Biochemist: The target is a bacterial PilT-like protein, and the site mixes nonpolar side chains with carboxylates, amides and an arginine. How does a binder cover the greasy parts without stripping water from polar groups and leaving them unpaired?

The target sequence is: MNLLLDTHVFLWLRLTPDKISPKILDAYYDINNEVFLSMASIWEIQIKFQLGKLELSLPLNQLIQEQRINNGLLILPIETDHIYALNELPRHHNDPFDRMILAQAKLENLHLVSADTVFSHYDVDLIW

The starting minibinder, 64 residues long, is: VRRAIELLRALQRELIGAVAEASKYLSEEEKRVVFDAKHTVMGALRHALVRLKEELERRERAAQ

The predicted pose of the binder on its target:
Amino acid sequence: MNLLLDTHVFLWLRLTPDKISPKILDAYYDINNEVFLSMASIWEIQIKFQLGKLELSLPLNQLIQEQRINNGLLILPIETDHIYALNELPRHHNDPFDRMILAQAKLENLHLVSADTVFSHYDVDLIW
Amino acid sequence: VRRAIELLRALQRELIGAVAEASKYLSEEEKRVVFDAKHTVMGALRHALVRLKEELERRERAAQ
Repeated sequence: MNLLLDTHVFLWLRLTPDKISPKILDAYYDINNEVFLSMASIWEIQIKFQLGKLELSLPLNQLIQEQRINNGLLILPIETDHIYALNELPRHHNDPFDRMILAQAKLENLHLVSADTVFSHYDVDLIW
Repeated sequence: VRRAIELLRALQRELIGAVAEASKYLSEEEKRVVFDAKHTVMGALRHALVRLKEELERRERAAQ
């Protein structure tokens, strides 16, 4: 499977993995799966950290580098086609980072890994 | 080679389950220690699995 992590799942995987079910953890560590993190999630984390809305017990660059090295995490860049795909999204919520992640999941045919039930309103392969 | 892959994947699943169960009874500090240890072990197991998968593919190519 090709997995796209939402922002919270990425943080939980390293910092508080007890918030993630054993089934999802198993899928994350399965080398037959490719696991992606959107650049939008990295940007969101940086913004929230600088605003004091998010605490990090490890530097963001270390969190990213560890997952890339240890678990083969792939960074999914934002392409112009991802931005244009936003036009096809219904307006079920307003979070611009979540909407970008959702557009990327749909366009790139990725399984979105998220605990947020708002995503169930979209035509996306949601795993939790 | 296939058996080794199966065993290491099973070990990853056992470690996930064991840590999930143990963490129910641990303090936040104790959980941090166990989560860090799991992170290190899972990374090492993944690297071994990648190498074993490459070896399996080499052997299957050689067998034509």

Structural biologist: All the structures and binding effects here come from a computer model, and none is measured. The binder presents two helices. On helix 1, R9 forms salt bridges with target D26 and D30, and I16 lies against target P22, L25, D26 and Y29. Helix 2 runs from target P17 and D18, past Y29, to I31 and N32. Each mutant is compared with the template, meaning the best design so far.

Biochemist: What does K38F do?

Structural biologist: It is predicted to bind far more tightly. On helix 2, K38 rests against target P17, whereas the phenylalanine reaches target Y29. Binder F35 also picks up target T16 and binder V50 picks up target I31, although binder H39 loses its hydrogen bond to target N70. A ring probably suits the space between a proline and a tyrosine better than a charge that is costly to bury. This mutant becomes the template.

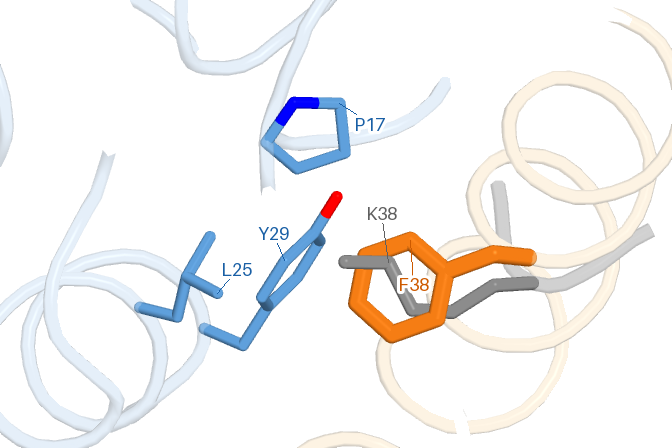
The K38F edit near target P17, L25 and Y29, with the old side chain in gray, the new one in orange and target residues in blue. These views use one predicted model apiece and draw its polar contacts as dashes; some don't hold up in repeat predictions, and the text doesn't count them.

Biochemist: How does I16Y fare?

Structural biologist: It is predicted to be neutral. Like isoleucine, the tyrosine covers target P22, L25 and D26, and it adds a hydrogen bond to D26. Binder S23 gains one to target D18, but two salt bridges go: binder R9 to target D30, and binder K31 to target D18. The gains and losses may cancel, and the template keeps I16.

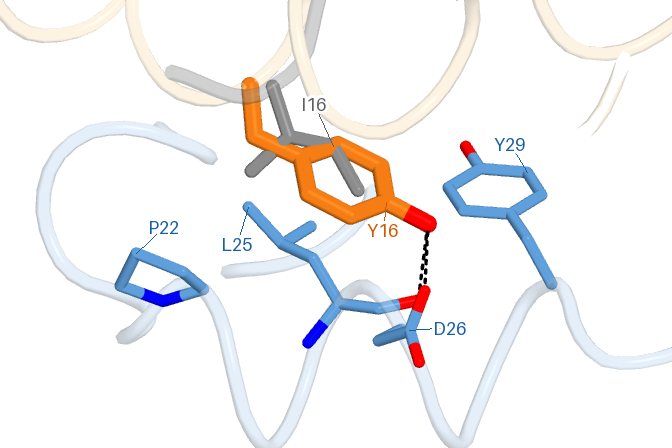
The I16Y edit beside target P22, L25, D26 and Y29.

Biochemist: What about S23K, further along helix 1?

Structural biologist: That comes out behind in the prediction. The serine only grazes target D18, while the lysine lies against it and hydrogen bonds to its backbone. No salt bridge forms, so perhaps the added contact does not repay the cost of confining a long, charged side chain. S23 stays.

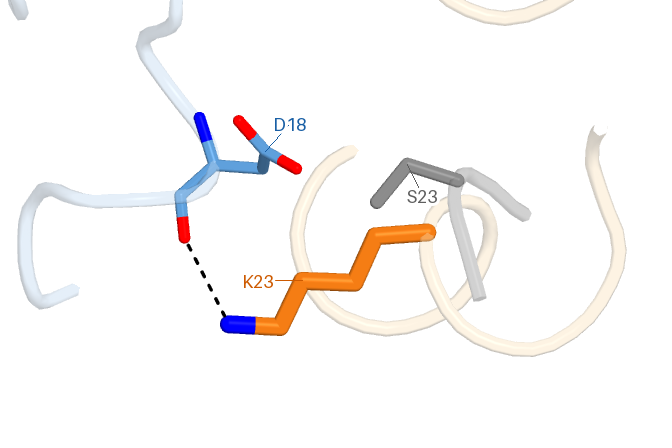
The S23K edit beside target D18.

Biochemist: And R9P?

Structural biologist: It is predicted to be strongly deleterious. The arginine pairs with target D26 and D30, but proline makes no lasting contact, and the template's salt bridge from binder R13 to target D26 disappears too. Proline also lacks the backbone NH needed for helical hydrogen bonding, so it may disturb helix 1 as well as remove a charge.

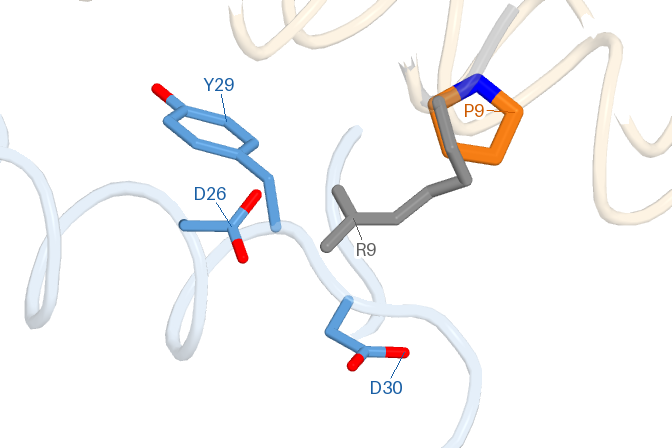
The R9P edit with target D26, Y29 and D30.

Biochemist: On helix 2, what happens with R46L?

Structural biologist: By the model, this mutant is much less likely to bind. R46 lies along target I31 and N71 and hydrogen bonds to the N71 backbone, while leucine just brushes target N70 and N71. The binder shifts: its E6 meets target I31, and its R9 abandons both salt bridges for target Y29 and the backbone of Y28. A shorter side chain that cannot hydrogen bond seems unable to anchor this end of the helix.

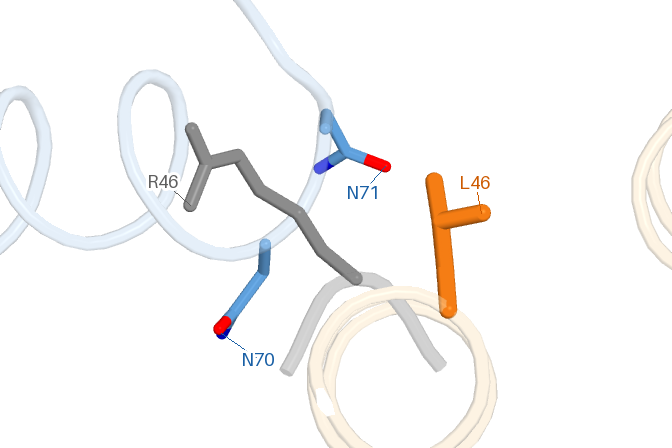
The R46L edit near target N70 and N71, with the old binder superimposed on the new pose.

Biochemist: What is the effect of R32K?

Structural biologist: Predicted binding is essentially unchanged. In the template, this helix 2 arginine has no persistent contact with the target, and the lysine has none either, which probably explains the indifference. The edit is not kept.

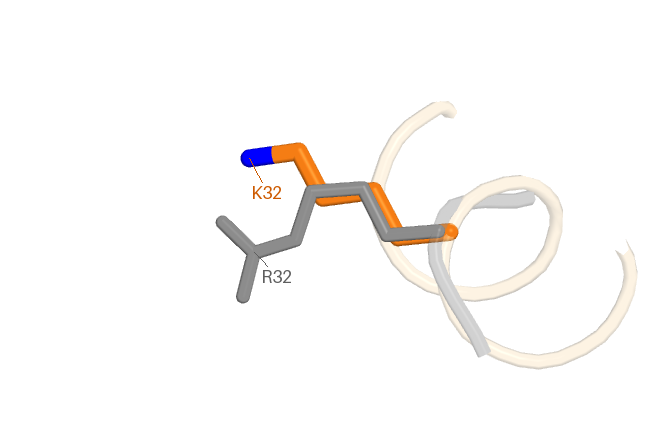
The R32K edit, with no target residue near enough to draw.

Biochemist: How about R13Y?

Structural biologist: The mutant is predicted to bind more weakly. R13, a helical turn from binder R9, touches target D26 and forms a salt bridge with it. Tyrosine hardly meets that aspartate, and a neutral ring is presumably a poor substitute for a positive charge beside it.

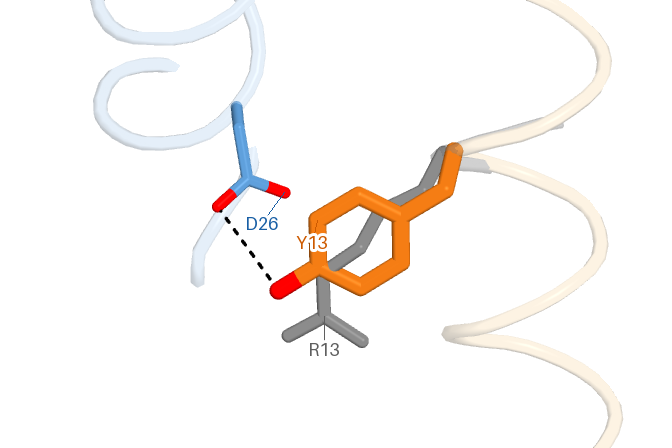
The R13Y edit beside target D26.

Biochemist: What does the model make of Q12F?

Structural biologist: It comes out far behind in the prediction. On helix 1, Q12 only skims target Y29, and the phenylalanine settles against it. However, binder R9 loses its salt bridge to target D26 and its packing against target D30. The ring may win its contact at the expense of a more valuable neighbour.

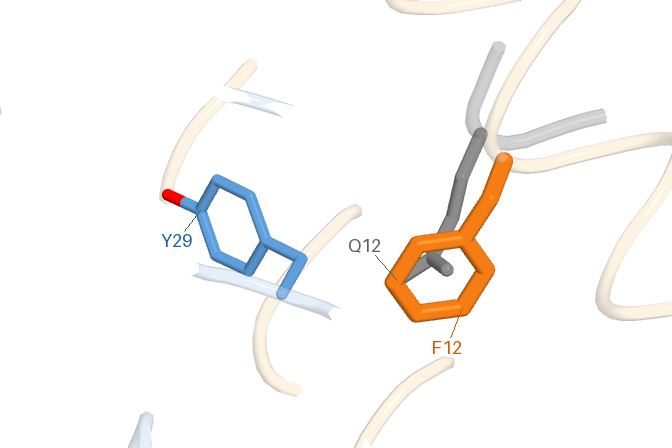
The Q12F edit beside target Y29.

Biochemist: And Q12I, at the same position?

Structural biologist: It is predicted to be deleterious, though less severely. Isoleucine has as little contact with target Y29 as glutamine does, and binder R9 suffers the same losses as with phenylalanine. Both nonpolar replacements therefore appear to unsettle that arginine. The template still carries only K38F.

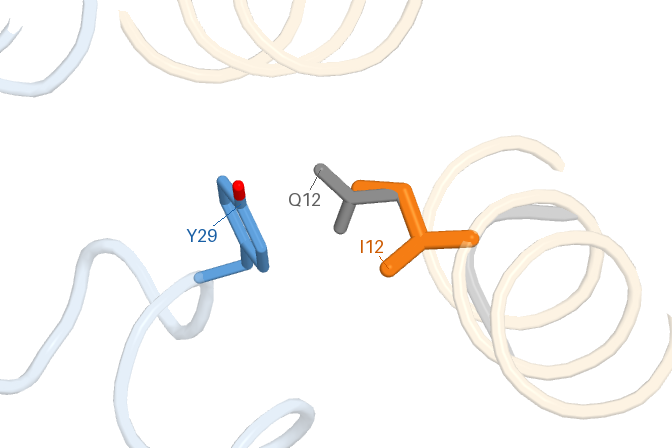
The Q12I edit beside target Y29.

Biochemist: Where does R46N land?

Structural biologist: Behind the template, in the prediction. Asparagine hydrogen bonds to target N71 and the backbone of N70, but lacks the arginine's packing against target I31. Binder V50 also leaves I31, binder K53 trades its hydrogen bond with target N32 for one to the I31 backbone, and binder R9 loses its bridge to target D30. Hydrogen bonds alone seem insufficient here without the length to cover I31.

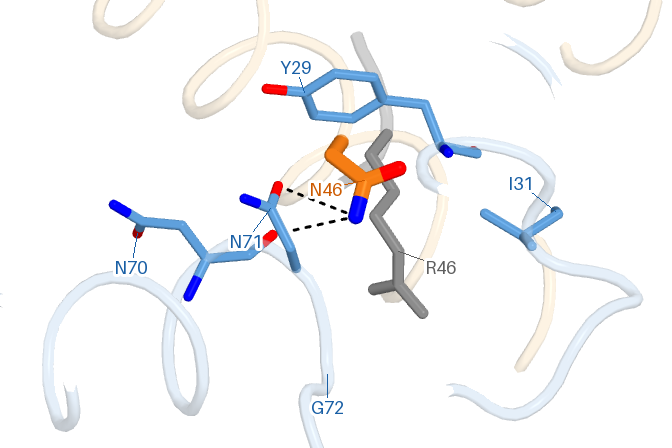
The R46N edit among target Y29, I31, N70, N71 and G72.

Biochemist: What happens with A20L?

Structural biologist: That edit is predicted to be beneficial. The alanine on helix 1 makes no stable contact, whereas leucine reaches target D18, P22 and L25, with no contacts lost elsewhere. It probably fills unused space and extends the nonpolar patch formed by binder I16, a turn away. The template now carries K38F and A20L.

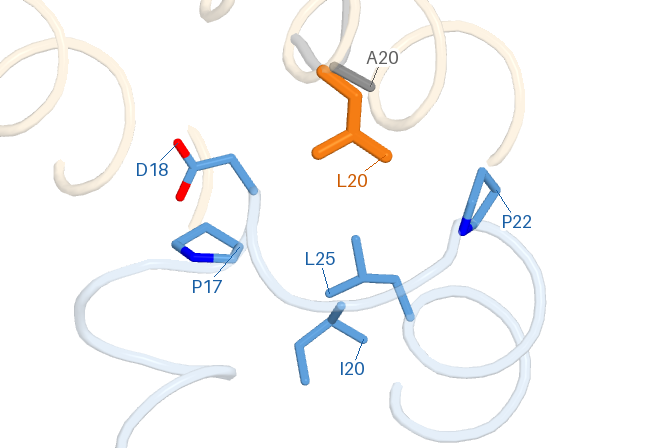
The binder's A20L edit with target P17, D18, I20, P22 and L25.

Biochemist: How does S23Y compare with that template?

Structural biologist: It is predicted to bind much more weakly. Where serine scarcely reaches target D18, tyrosine presses against target P17 and D18. Binder F38 loses P17, and binder F35 exchanges target T16 and D18 for target R14. The tyrosine may compete for surface that those rings already cover. Taken with S23K, this suggests that position 23 should stay small.

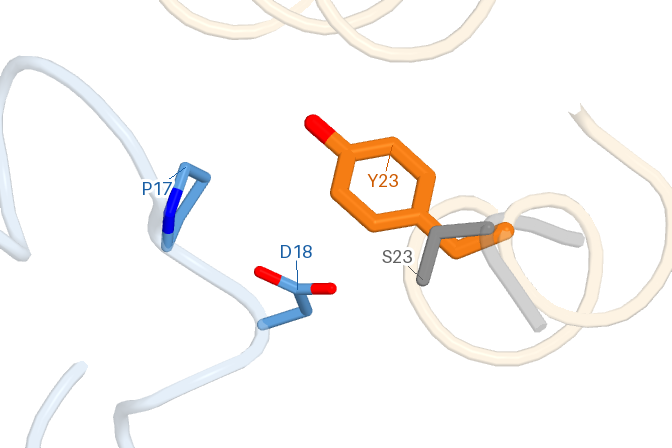
The S23Y edit beside target P17 and D18.

Biochemist: What about R46Y?

Structural biologist: It comes out about level in the prediction. Tyrosine preserves the packing against target I31 and N71 and the hydrogen bond to the N71 backbone. It adds target Y29 and G72, while binder V50 loses target I31. Set beside leucine and asparagine, this suggests that reach combined with a hydrogen bond donor matters more than charge. The template retains R46.

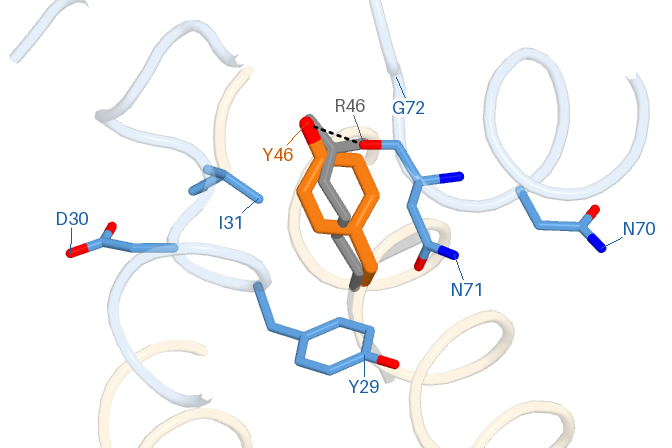
The R46Y edit among target Y29, D30, I31, N70, N71 and G72.

Biochemist: And R9N?

Structural biologist: The model makes it less likely to bind. The short, neutral asparagine loses both salt bridges, to target D26 and D30, and finds no regular partner. Since this happens without a proline, helix disruption is unlikely to be the whole explanation for R9P. The arginine's charge and length appear to matter in themselves.

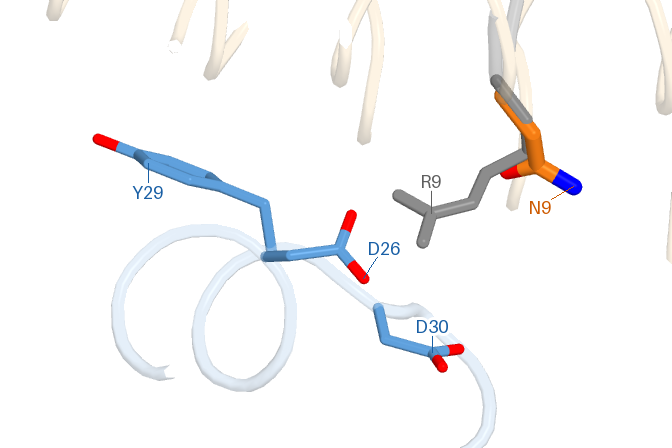
The R9N edit with target D26, Y29 and D30.

Biochemist: What does I16A do?

Structural biologist: It is predicted to be deleterious. Alanine gives up the isoleucine's contacts with target P22, L25 and D26. Binder R9 gains a hydrogen bond to the backbone of target D26, but that apparently cannot make up for the lost packing.

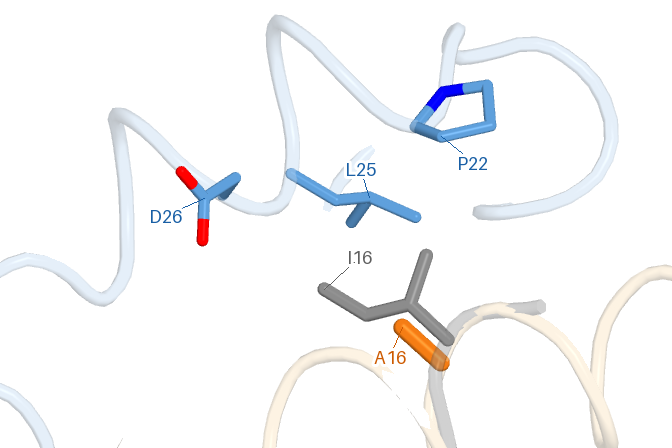
The I16A edit beside target P22, L25 and D26.

Biochemist: How does H39N turn out?

Structural biologist: It comes out ahead in the prediction. In the template, this helix 2 histidine simply leans on target R14. Asparagine keeps that contact and adds hydrogen bonds to target E66, Q67 and N71. Its compact amide both donates and accepts, which probably matches this polar cluster better than the ring does. H39N joins the template.

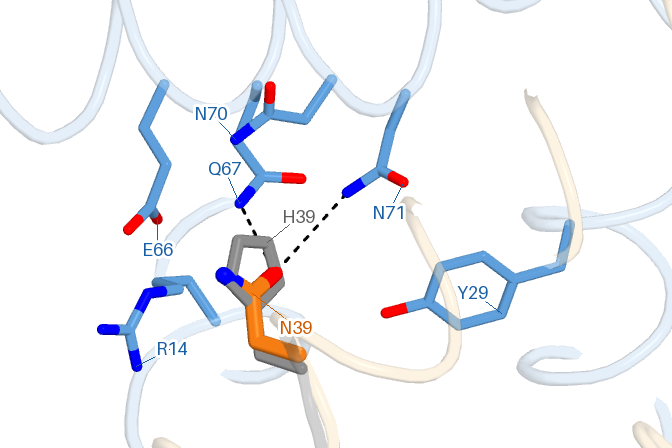
The H39N edit among target R14, Y29, E66, Q67, N70 and N71.

Biochemist: What about M42R, a turn further along?

Structural biologist: By the model, it is far less likely to bind. M42 sits against target Y29, but the mutant cannot be placed on the target with any confidence, so there are no new contacts to interpret. One possibility is that a charge is poorly tolerated where the flexible, nonpolar methionine covers the ring.

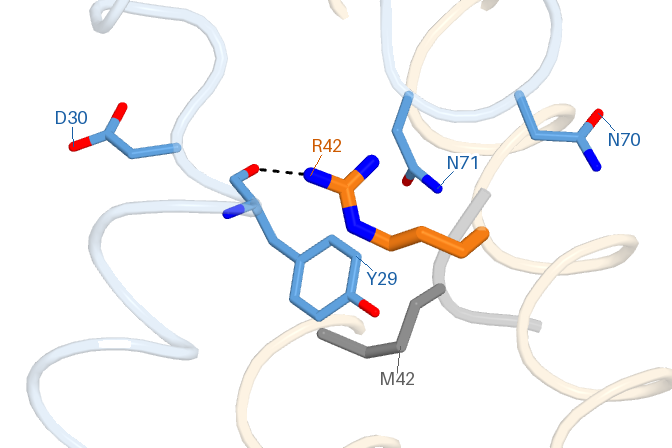
The M42R edit with target Y29, D30, N70 and N71.

Biochemist: And I16F?

Structural biologist: Weaker binding is predicted. Phenylalanine keeps target P22 and L25 but touches S21 in place of D26. Binder L20 loses target P22 and L25, and binder R9 loses its bridge to target D30. In return, R9 hydrogen bonds to the D26 backbone and binder F38 reaches L25. The ring may crowd L20. Tyrosine is neutral here, but it hydrogen bonds to target D26 and sits in a template with A20, so the two rings are not directly comparable. I16 stays.

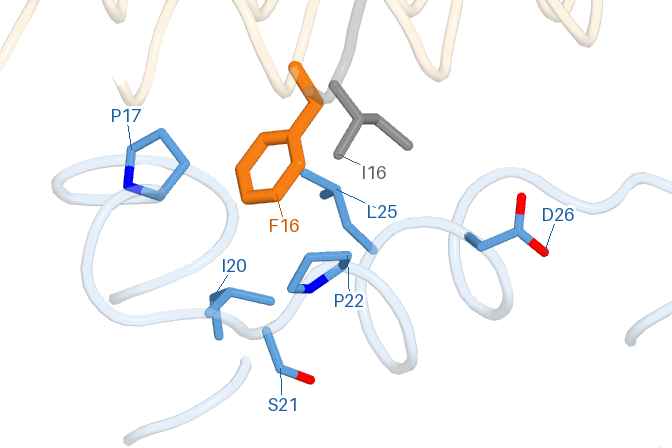
The I16F edit among target P17, I20, S21, P22, L25 and D26.

Biochemist: Which design is best overall?

Structural biologist: The one combining A20L, K38F and H39N. It is predicted to bind far more tightly than the starting design, and its interface is modelled with confidence.

Its sequence is: VRRAIELLRALQRELIGAVLEASKYLSEEEKRVVFDAFNTVMGALRHALVRLKEELERRERAAQ

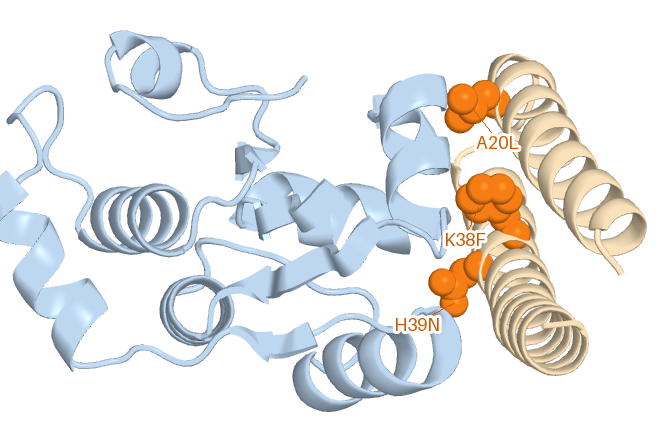
The whole final complex, with the target in pale blue, the binder in pale orange and the side chains changed by A20L, K38F and H39N as orange spheres.

Biochemist: So what does this target want from a binder?

Structural biologist: The predictions favor a nonpolar centre. Aliphatic I16 and L20 on the binder cover target P22 and L25, while binder F35, F38 and M42 cover the surface around target P17 and Y29.

Around that centre, they favor matched polar partners: arginines at binder positions 9 and 13 for the acidic patch of target D26 and D30, and a small amide at 39 for target E66, Q67 and N71. Position 46 does best with arginine or tyrosine, which can both cover target I31 and hydrogen bond to the N71 backbone. Binder K31 and D36 also pair with target D18 and R14, and binder L49, V50 and K53 gather around target I31, though no edit tests these or F35.

The predictions argue against removing the arginines at 9 and 13, putting a charge at 38 or 42, or shortening the side chain at 16 or 46. They also disfavor bulk at 23, nonpolar replacements at 12, and phenylalanine at 16 beside L20. In these models, an added contact tends to help when it suits the local chemistry and leaves its neighbours' packing and salt bridges in place.